Target, a DUF2141 domain-containing protein from Bacteroidota: MKKISFILVFLLSFGIIAHSQSITFNITGIQKAIGRIHLGFFTNEKDYKIEKPTINKYISKKDLKNGKITVRFDDIPAGTYGVCLLDDENENGKMDYSFFIPQEGFGFSNYYHKGMSKPKFDSFKFDLDSGVHKVVEIKIRYM

Starting binder, a nanobody: EVQLVESGGGLVQAGGSLRLSCVASGITLDSPYVAWYRQPPGNERDWVATIFLFATYYADSVKGRFTVSRDNAKNTLYLQMNSLEPEDTATYYCWDLAAKIWGQGTLVTVSS

Folding the sequences together gives this model.
Amino acid sequence: MKKISFILVFLLSFGIIAHSQSITFNITGIQKAIGRIHLGFFTNEKDYKIEKPTINKYISKKDLKNGKITVRFDDIPAGTYGVCLLDDENENGKMDYSFFIPQEGFGFSNYYHKGMSKPKFDSFKFDLDSGVHKVVEIKIRYM
Amino acid sequence: EVQLVESGGGLVQAGGSLRLSCVASGITLDSPYVAWYRQPPGNERDWVATIFLFATYYADSVKGRFTVSRDNAKNTLYLQMNSLEPEDTATYYCWDLAAKIWGQGTLVTVSS
């Protein structure tokens, strides 16, 4: 009785710590191996409009092959997200540009943006359900 | 018809603060790239601050003192300038990459 109860409590404690869902990002169209990829996670349109991501992830370009990087995260809570990508080729926080044209690339989860305005949150949002292994595509655009 | 109009400049003593505004008309100021530049008297136009998507970038000379922000509901870009120094004296311009236009500028003069 006591040994079984201890094992059950221990197993429940480990289950609470570990997330059952995960996200794999397939990032394509990366032009240069310099700098890093910055992913900004938004949970709603209000935070997206004020450019305030809830979660920030940084990805090394060490595994860049043929303009592609694949990365998995197991530490993202279940919920609704829209993910924005910056190809931050200048890791010191300075824009790299020529005559007022930025050289940094950008992208959105499951949505290739071609317009002159930022897309609506609904255009690139997705759900990450508990226990789901989600695959998200992001293709980088350079201006 | 498409315009960017800067305002909020003026004369301020060193250590003071100003908030610049850039109001867009004829276009929505929600481009992936919007920025502030400045032109000191007799000098070239220098980059000050940028919003690129969800990230902000600052020139080393203003980092920690200036804050760039955007209010899409008001179609307005802001530059909050704190702890102003005489070296910040310049005409300040906003830039929108989508429209590829400049505003007409607002003069900031910082007296010692």

The site spans target strands around Gly40, Leu86 and Phe106, a helix carrying Lys49, and loops including Gly93 to Glu104 and His113 to Lys118. Numbering is sequential along each chain, not by an antibody scheme. All structures and effects are computed, and none is measured experimentally. Each variant is compared with the parent sequence, the best design up to that point.

## Variant 1

The binder receives isoleucine in place of Pro32, glutamine in place of Tyr57 and glycine in place of Leu97. The old residues touch target Phe106, Gly93 to Met95, and Met143, respectively. Introducing these changes greatly raises predicted affinity, and this becomes the parent sequence.

Ile32 adds contact with target Met116 to Lys118 and a backbone hydrogen bond to Met116, while Gln57 and Gly97 touch less than their predecessors. Unlike proline, isoleucine has a backbone NH to donate, which may contribute.

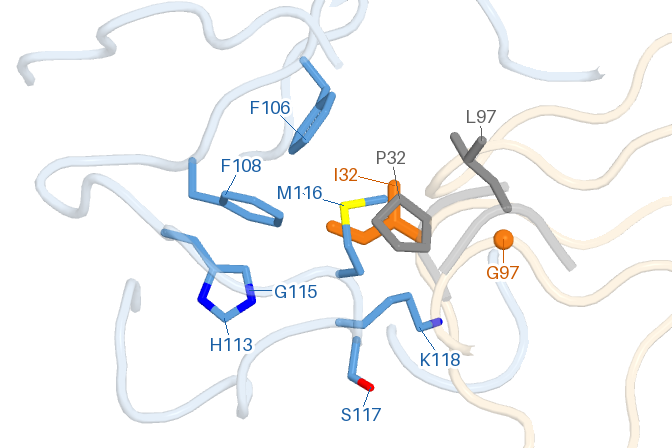
Ile32 and Gly97 near target Phe106 and Met116 to Lys118, with old side chains gray, new ones orange and target residues blue. Only one of the repeated predictions is pictured each time, with dashes for its possible hydrogen bonds; a bond that most other predictions lack is treated as absent in the text.

## Variant 2

This variant has glutamate in place of Asp30, tryptophan in place of Ile32, tyrosine in place of Leu53 and threonine in place of Ala98. Asp30 hydrogen-bonds to target Ser117, Ile32 and Ala98 touch target Met116, and Leu53 meets target Cys84, Leu86, Phe108 and Lys118. As far as predicted binding goes, the set is highly detrimental.

No reliable complex emerges. All four side chains grow, so crowding is plausible.

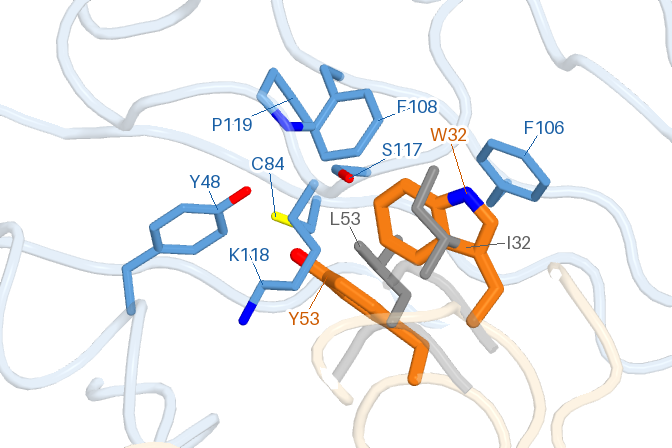
Trp32 and Tyr53 with target Phe106, Phe108 and Lys118.

## Variant 3

Phenylalanine goes in place of Tyr33, which touches target Tyr97 and Pro102, and proline in place of Thr50, which hydrogen-bonds to target Tyr97. The variant should bind more tightly than the parent sequence, and replaces it.

Phe33 additionally reaches target Phe100, Pro50 rests against target Tyr97, and binder Tyr37 gains a hydrogen bond to the backbone of that tyrosine. Shedding two hydroxyls may suit this largely nonpolar loop.

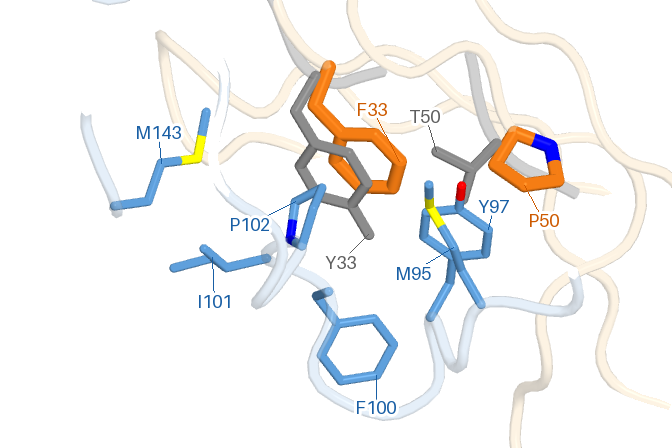
Phe33 and Pro50 with target Tyr97, Phe100 and Pro102.

## Variant 4

The changes are glutamate in place of Ile32, isoleucine in place of Phe54 and glutamate in place of Gln57. Ile32 lies against target Phe106 and Met116, Phe54 covers the target strands, and Gln57 touches target Met95 and Tyr97. Under these changes, modelled binding is much worse.

Glu32 keeps only a hydrogen bond to target Ser117, and Ile54 loses target Leu39, Phe42 and Leu85. Backbone bonds from Glu57 to target Lys94 and Met95 apparently cannot offset the lost nonpolar packing.

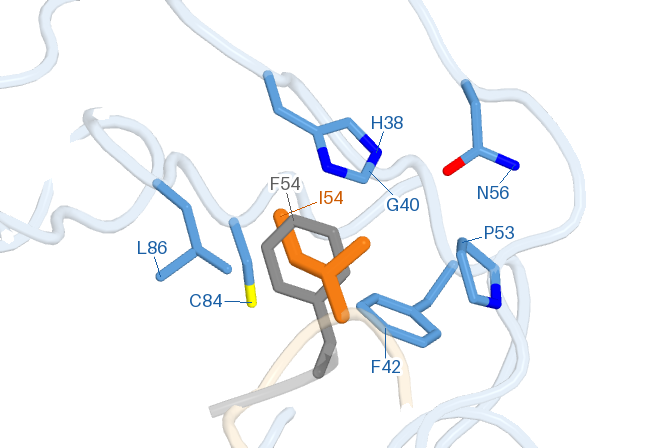
Ile54 with target His38, Phe42 and Leu86.

## Variant 5

Here the binder has glutamine in place of Asp30, methionine in place of Ala55, leucine in place of Thr56 and arginine in place of Ala99. Asp30 bonds backbone to backbone with target Lys118, Ala55 grazes target Leu86, and the others make no lasting contact. The model expects binding to rise, and all four changes are carried forward.

Gln30 adds hydrogen bonds to target Lys118 and the Lys49 backbone. Met55 packs against target Leu86, Arg99 touches target Met116 and bonds to Ser117, and Leu56 stays free. The longer side chains probably extend the interface.

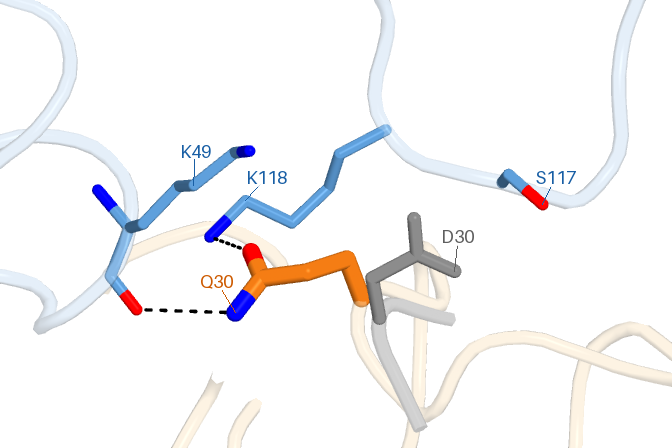
Gln30 with target Lys49, Ser117 and Lys118.

## Variant 6

Tyrosine is put in place of Phe33, threonine in place of Pro50 and valine in place of Met55. Phe33 and Pro50 both touch target Tyr97, and Met55 touches target Leu86. This variant is predicted to perform far worse than the parent sequence.

Val55 keeps its contact and Tyr33 bonds to the target Phe100 backbone, but positions 33 and 50 both leave target Tyr97. Binder Gln30 also loses target Lys49. The decline agrees with variant 3, which these changes undo.

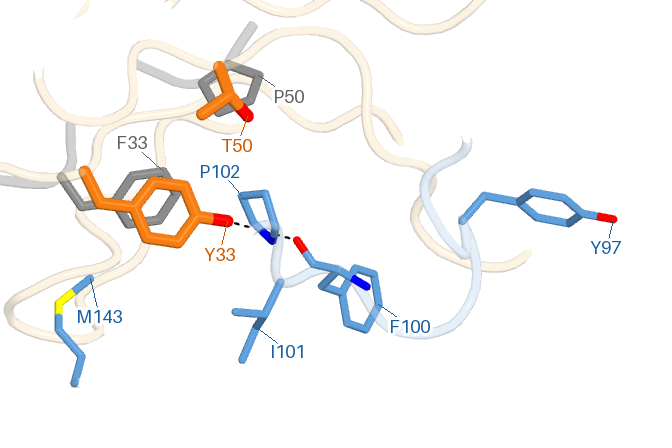
Tyr33 and Thr50 with target Tyr97, Phe100 and Pro102.

## Variant 7

The binder takes threonine in place of Ser31, which skims target Met116 to Lys118, and glycine in place of Arg99, which engages target Met116 and Ser117. Introducing the pair sharply lowers predicted affinity.

The binder cannot be placed with confidence. Removing the arginine may matter, but earlier designs dock with alanine there, so the explanation is incomplete.

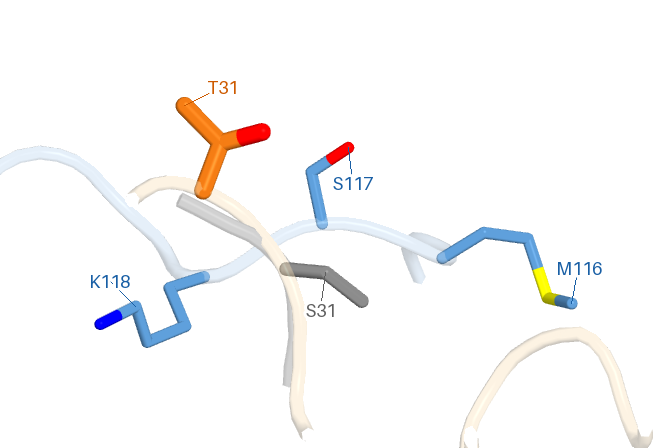
Thr31 with target Met116, Ser117 and Lys118.

## Variant 8

This variant carries aspartate in place of Ile32, valine in place of Ile51, tyrosine in place of Phe52 and histidine in place of Ala98. Ile32 and Phe52 share target Phe106, Ile51 touches target Glu51, and Ala98 touches target Met116. For computed binding, the combination is strongly detrimental.

The docking is uncertain. As with Glu32, a charge beside target Phe106 and Met116 may be costly.

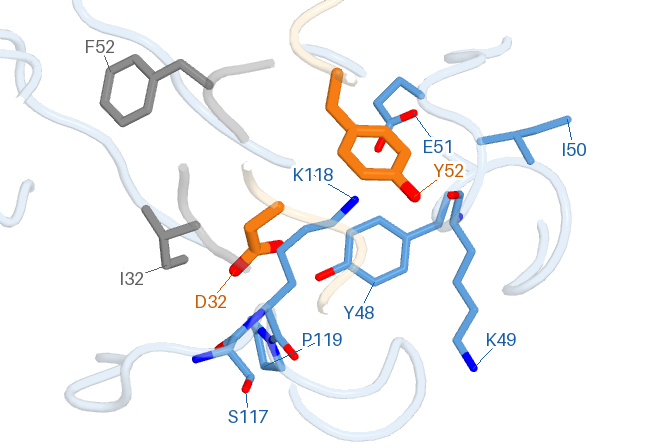
Tyr52 and Asp32, superposed on the parent's pose, with target Lys49, Glu51 and Lys118.

## Variant 9

Histidine goes in place of Ser31, at the edge of target Met116 to Lys118, and leucine in place of Ile32, which packs against that stretch. The variant should bind far less tightly than the parent sequence.

His31 hydrogen-bonds to target Ser117, while Leu32 loses that residue and binder Arg99 loses both its contacts. The histidine may displace the arginine.

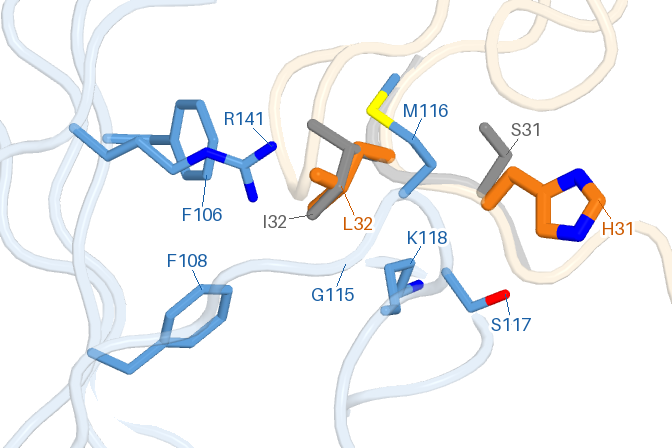
Leu32 and His31 with target Phe106, Met116 and Ser117.

## Variant 10

The changes are tyrosine in place of Phe33, leucine in place of Pro50 and tyrosine in place of Phe52. All three old residues touch target Tyr97. Under these changes, predicted binding is worse.

Leu50 keeps that contact and adds target Met95, but both tyrosines lose it, although Tyr52 bonds to the target Glu104 backbone. Thinner packing around target Tyr97 may outweigh the new bond.

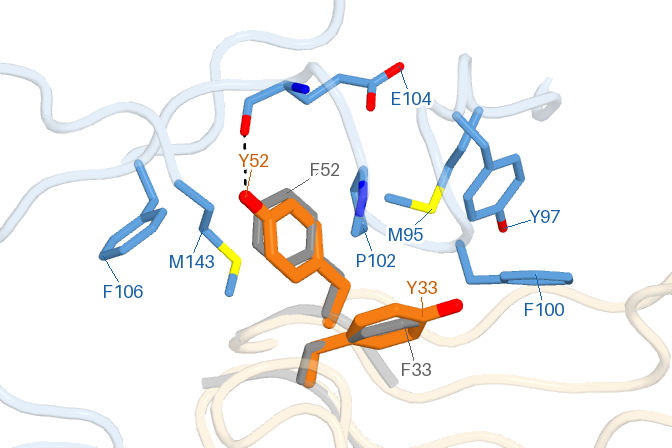
Tyr52 and Tyr33 with target Tyr97, Pro102 and Glu104.

## Variant 11

The binder has methionine in place of both Phe33 and Val34, tryptophan in place of Phe54 and histidine in place of Gln57. Phe33 and Gln57 touch target Tyr97, Phe54 covers the target strands, and Val34 has no stable contact. The model expects binding to fall steeply.

Trp54 reaches further, to target Glu51 and Pro53, but neither methionine holds a contact, and His57 and binder Phe52 lose target Tyr97. Weakened packing on that loop is a likely cost.

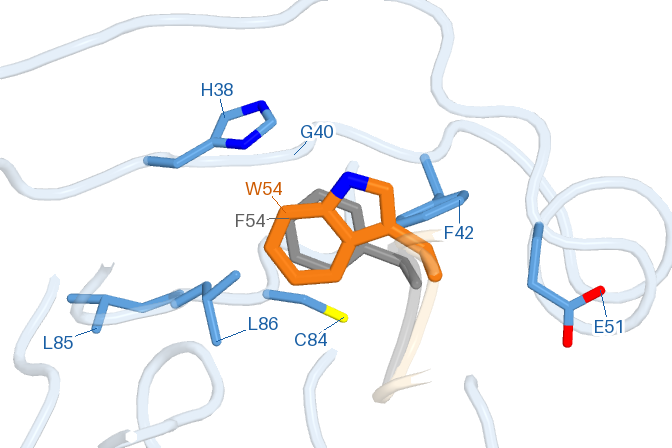
Trp54 with target His38, Phe42, Glu51 and Leu86.

## Variant 12

This variant has methionine in place of Gln30, tyrosine in place of Phe52, lysine in place of Phe54 and arginine in place of Trp95. Gln30 bonds to target Lys49 and Lys118, both phenylalanines touch target Leu86, and Trp95 engages target Phe100. It is predicted to perform far worse than the parent sequence.

No dependable pose is found, perhaps because two charges replace rings that cover nonpolar surfaces.

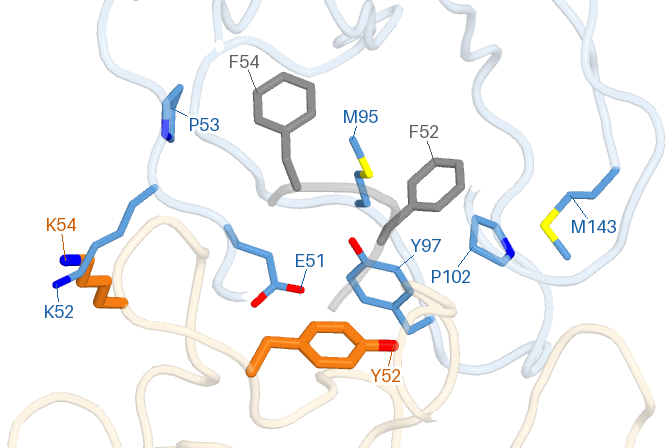
Tyr52 and Lys54, superposed on the parent's pose, with target Glu51, Met95 and Tyr97.

## Variant 13

Glutamine goes in place of Ile32, tyrosine in place of Phe33, lysine in place of Phe54 and tryptophan in place of Ala98. Their target contacts include Phe106, Tyr97, Phe42 and Met116, respectively. Introducing these changes greatly lowers predicted affinity.

The complex is poorly defined. Polar groups at three hydrophobic positions may be responsible.

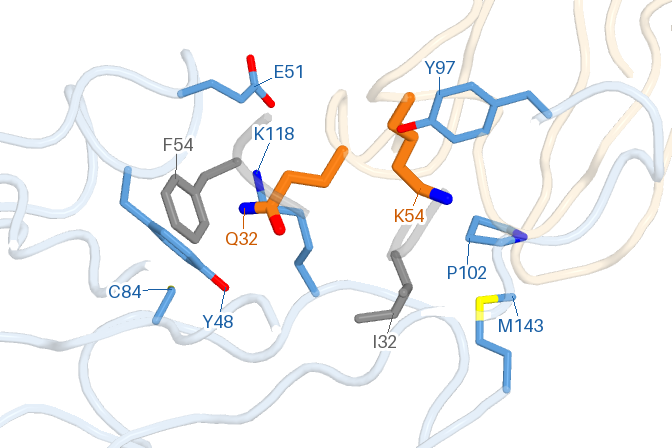
Lys54 and Gln32, superposed on the parent's pose, with target Glu51, Cys84 and Lys118.

## Variant 14

The binder receives threonine in place of Phe33, tyrosine in place of Gln57 and serine in place of Gly97. Phe33 touches target Tyr97, Pro102 and Met143, Gln57 bonds to the target Gly93 backbone, and Gly97 brushes target Phe100, Ile101 and Met143. As far as modelled binding goes, the set is very detrimental.

No trustworthy placement results. The starting design docks with Tyr57, so losing the ring at 33 is a likelier cause.

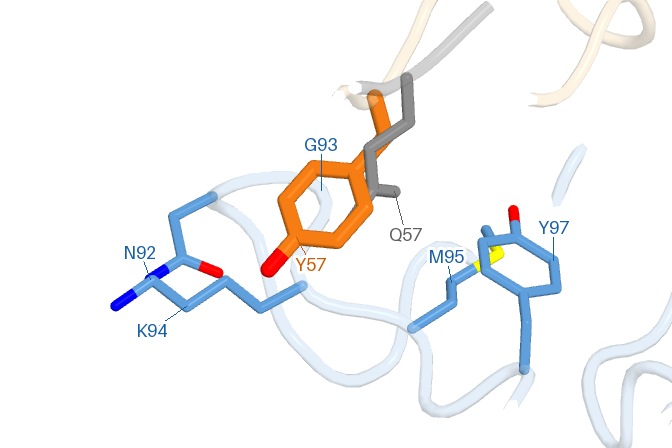
Tyr57, superposed on the parent's pose, with target Gly93, Met95 and Tyr97.

## Variant 15

Tryptophan is put in place of Ser31 and lysine in place of Gly97. The old residues lightly touch the target Ser117 and Phe100 loops, respectively. The variant should bind much less tightly than the parent sequence.

Its position on the target is unresolved. These two sites may have little spare room.

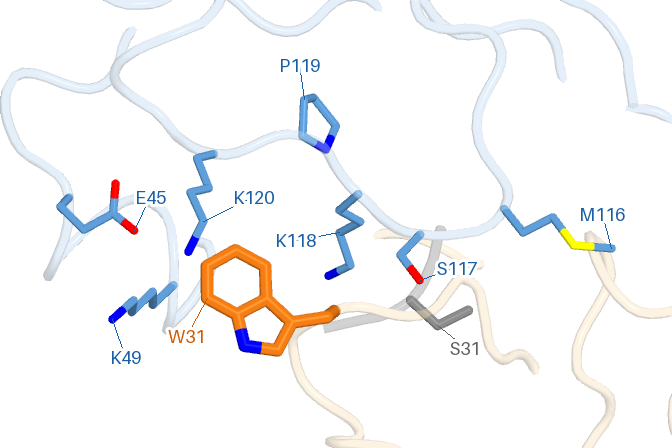
Trp31 with target Met116, Ser117 and Lys118.

## Variant 16

The changes are tryptophan in place of Phe33 and methionine in place of Phe52, whose rings share target Tyr97 and Pro102. Under this pair, computed binding is far worse.

Trp33 touches target Phe106 and Met143, Met52 merely grazes target Glu51, and binder Tyr37 and Pro50 lose their contacts. The two phenylalanines appear to hold the target Tyr97 loop against the binder.

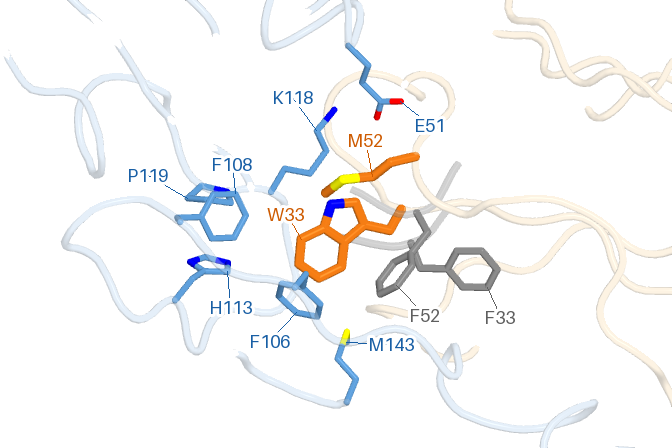
Met52 and Trp33 with target Glu51, Phe106 and Met143.

## Variant 17

This variant has histidine in place of Thr28, leucine in place of Ile32 and isoleucine in place of Gly97. Thr28 skims target Ser117, Ile32 packs along that loop, and Gly97 brushes target Met143. The model expects binding to fall sharply.

His28 makes no lasting contact, Leu32 and Ile97 make only faint ones, and binder Gln30 loses its hydrogen bonds. Leu32 packs well in variant 9, so bulk at 97 may be shifting the binder.

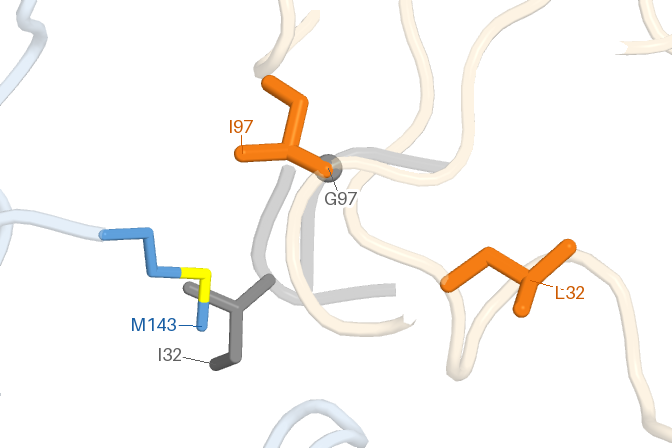
Leu32 and Ile97 with target Met143, the parent superposed on the variant's pose.

## Variant 18

Leucine goes in place of Ile32, tryptophan in place of Phe54 and serine in place of Ala98. Ile32 and Ala98 touch target Met116, and Phe54 covers the target strands. This variant is predicted to perform far worse than the parent sequence.

Leu32 keeps the old contacts, Trp54 widens its own, and Ser98 bonds to the target Met116 backbone. Binder Lys100 loses target Ile101, but the contacts do not explain so large a decline.

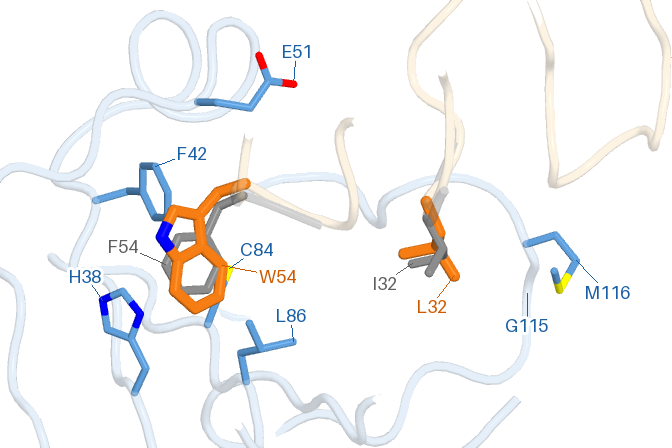
Trp54 and Leu32 with target Phe42, Leu86 and Met116.

## Overall best design

Variant 5 is best, combining the changes of variants 1, 3 and 5. Its interface is confidently modelled, and it is predicted to bind far better than the starting design.

Final sequence: EVQLVESGGGLVQAGGSLRLSCVASGITLQSIFVAWYRQPPGNERDWVAPIFLFMLQYADSVKGRFTVSRDNAKNTLYLQMNSLEPEDTATYYCWDGARKIWGQGTLVTVSS

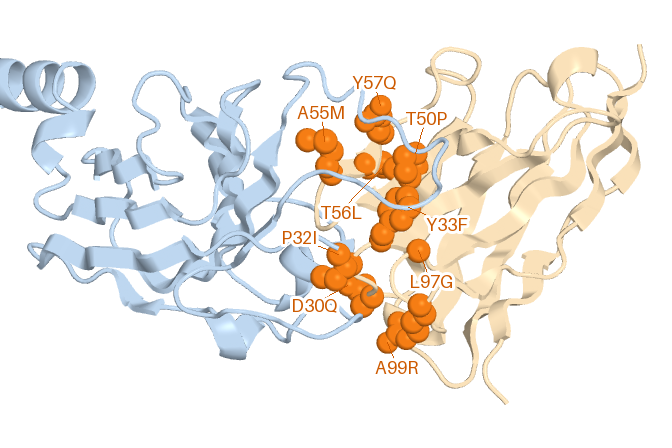
The final complex, with the target pale blue, the binder pale orange and side chains that differ from the start as orange spheres.

## What the predictions favor

Changes always come in groups, so single-position preferences are inferences. The predictions favor a hydrophobic core of closely matched shapes. Binder Ile32 lies against target Phe106 and Met116, while Phe33, Pro50 and Phe52 gather around target Tyr97. Binder Leu53, Phe54 and Met55 cover the strands around target Leu86, and Tyr37, Trp95 and Trp102 meet target Phe100.

Around this core, they favor long polar side chains on the binder: Gln30 toward target Lys49 and Lys118, Gln57 toward target Gly93, and Arg99 toward target Ser117. Binder Arg70 forms a salt bridge with target Glu51. Positions 31, 97 and 98 fare best as small serine, glycine and alanine.

The predictions disfavor charges at binder positions 32 and 54, hydroxyls on the rings at 33 and 52, and tryptophan at 31, 32, 33, 54 or 98. Even leucine at 32 appears only in much weaker predicted binders, and extra contacts alone do not ensure a better fit.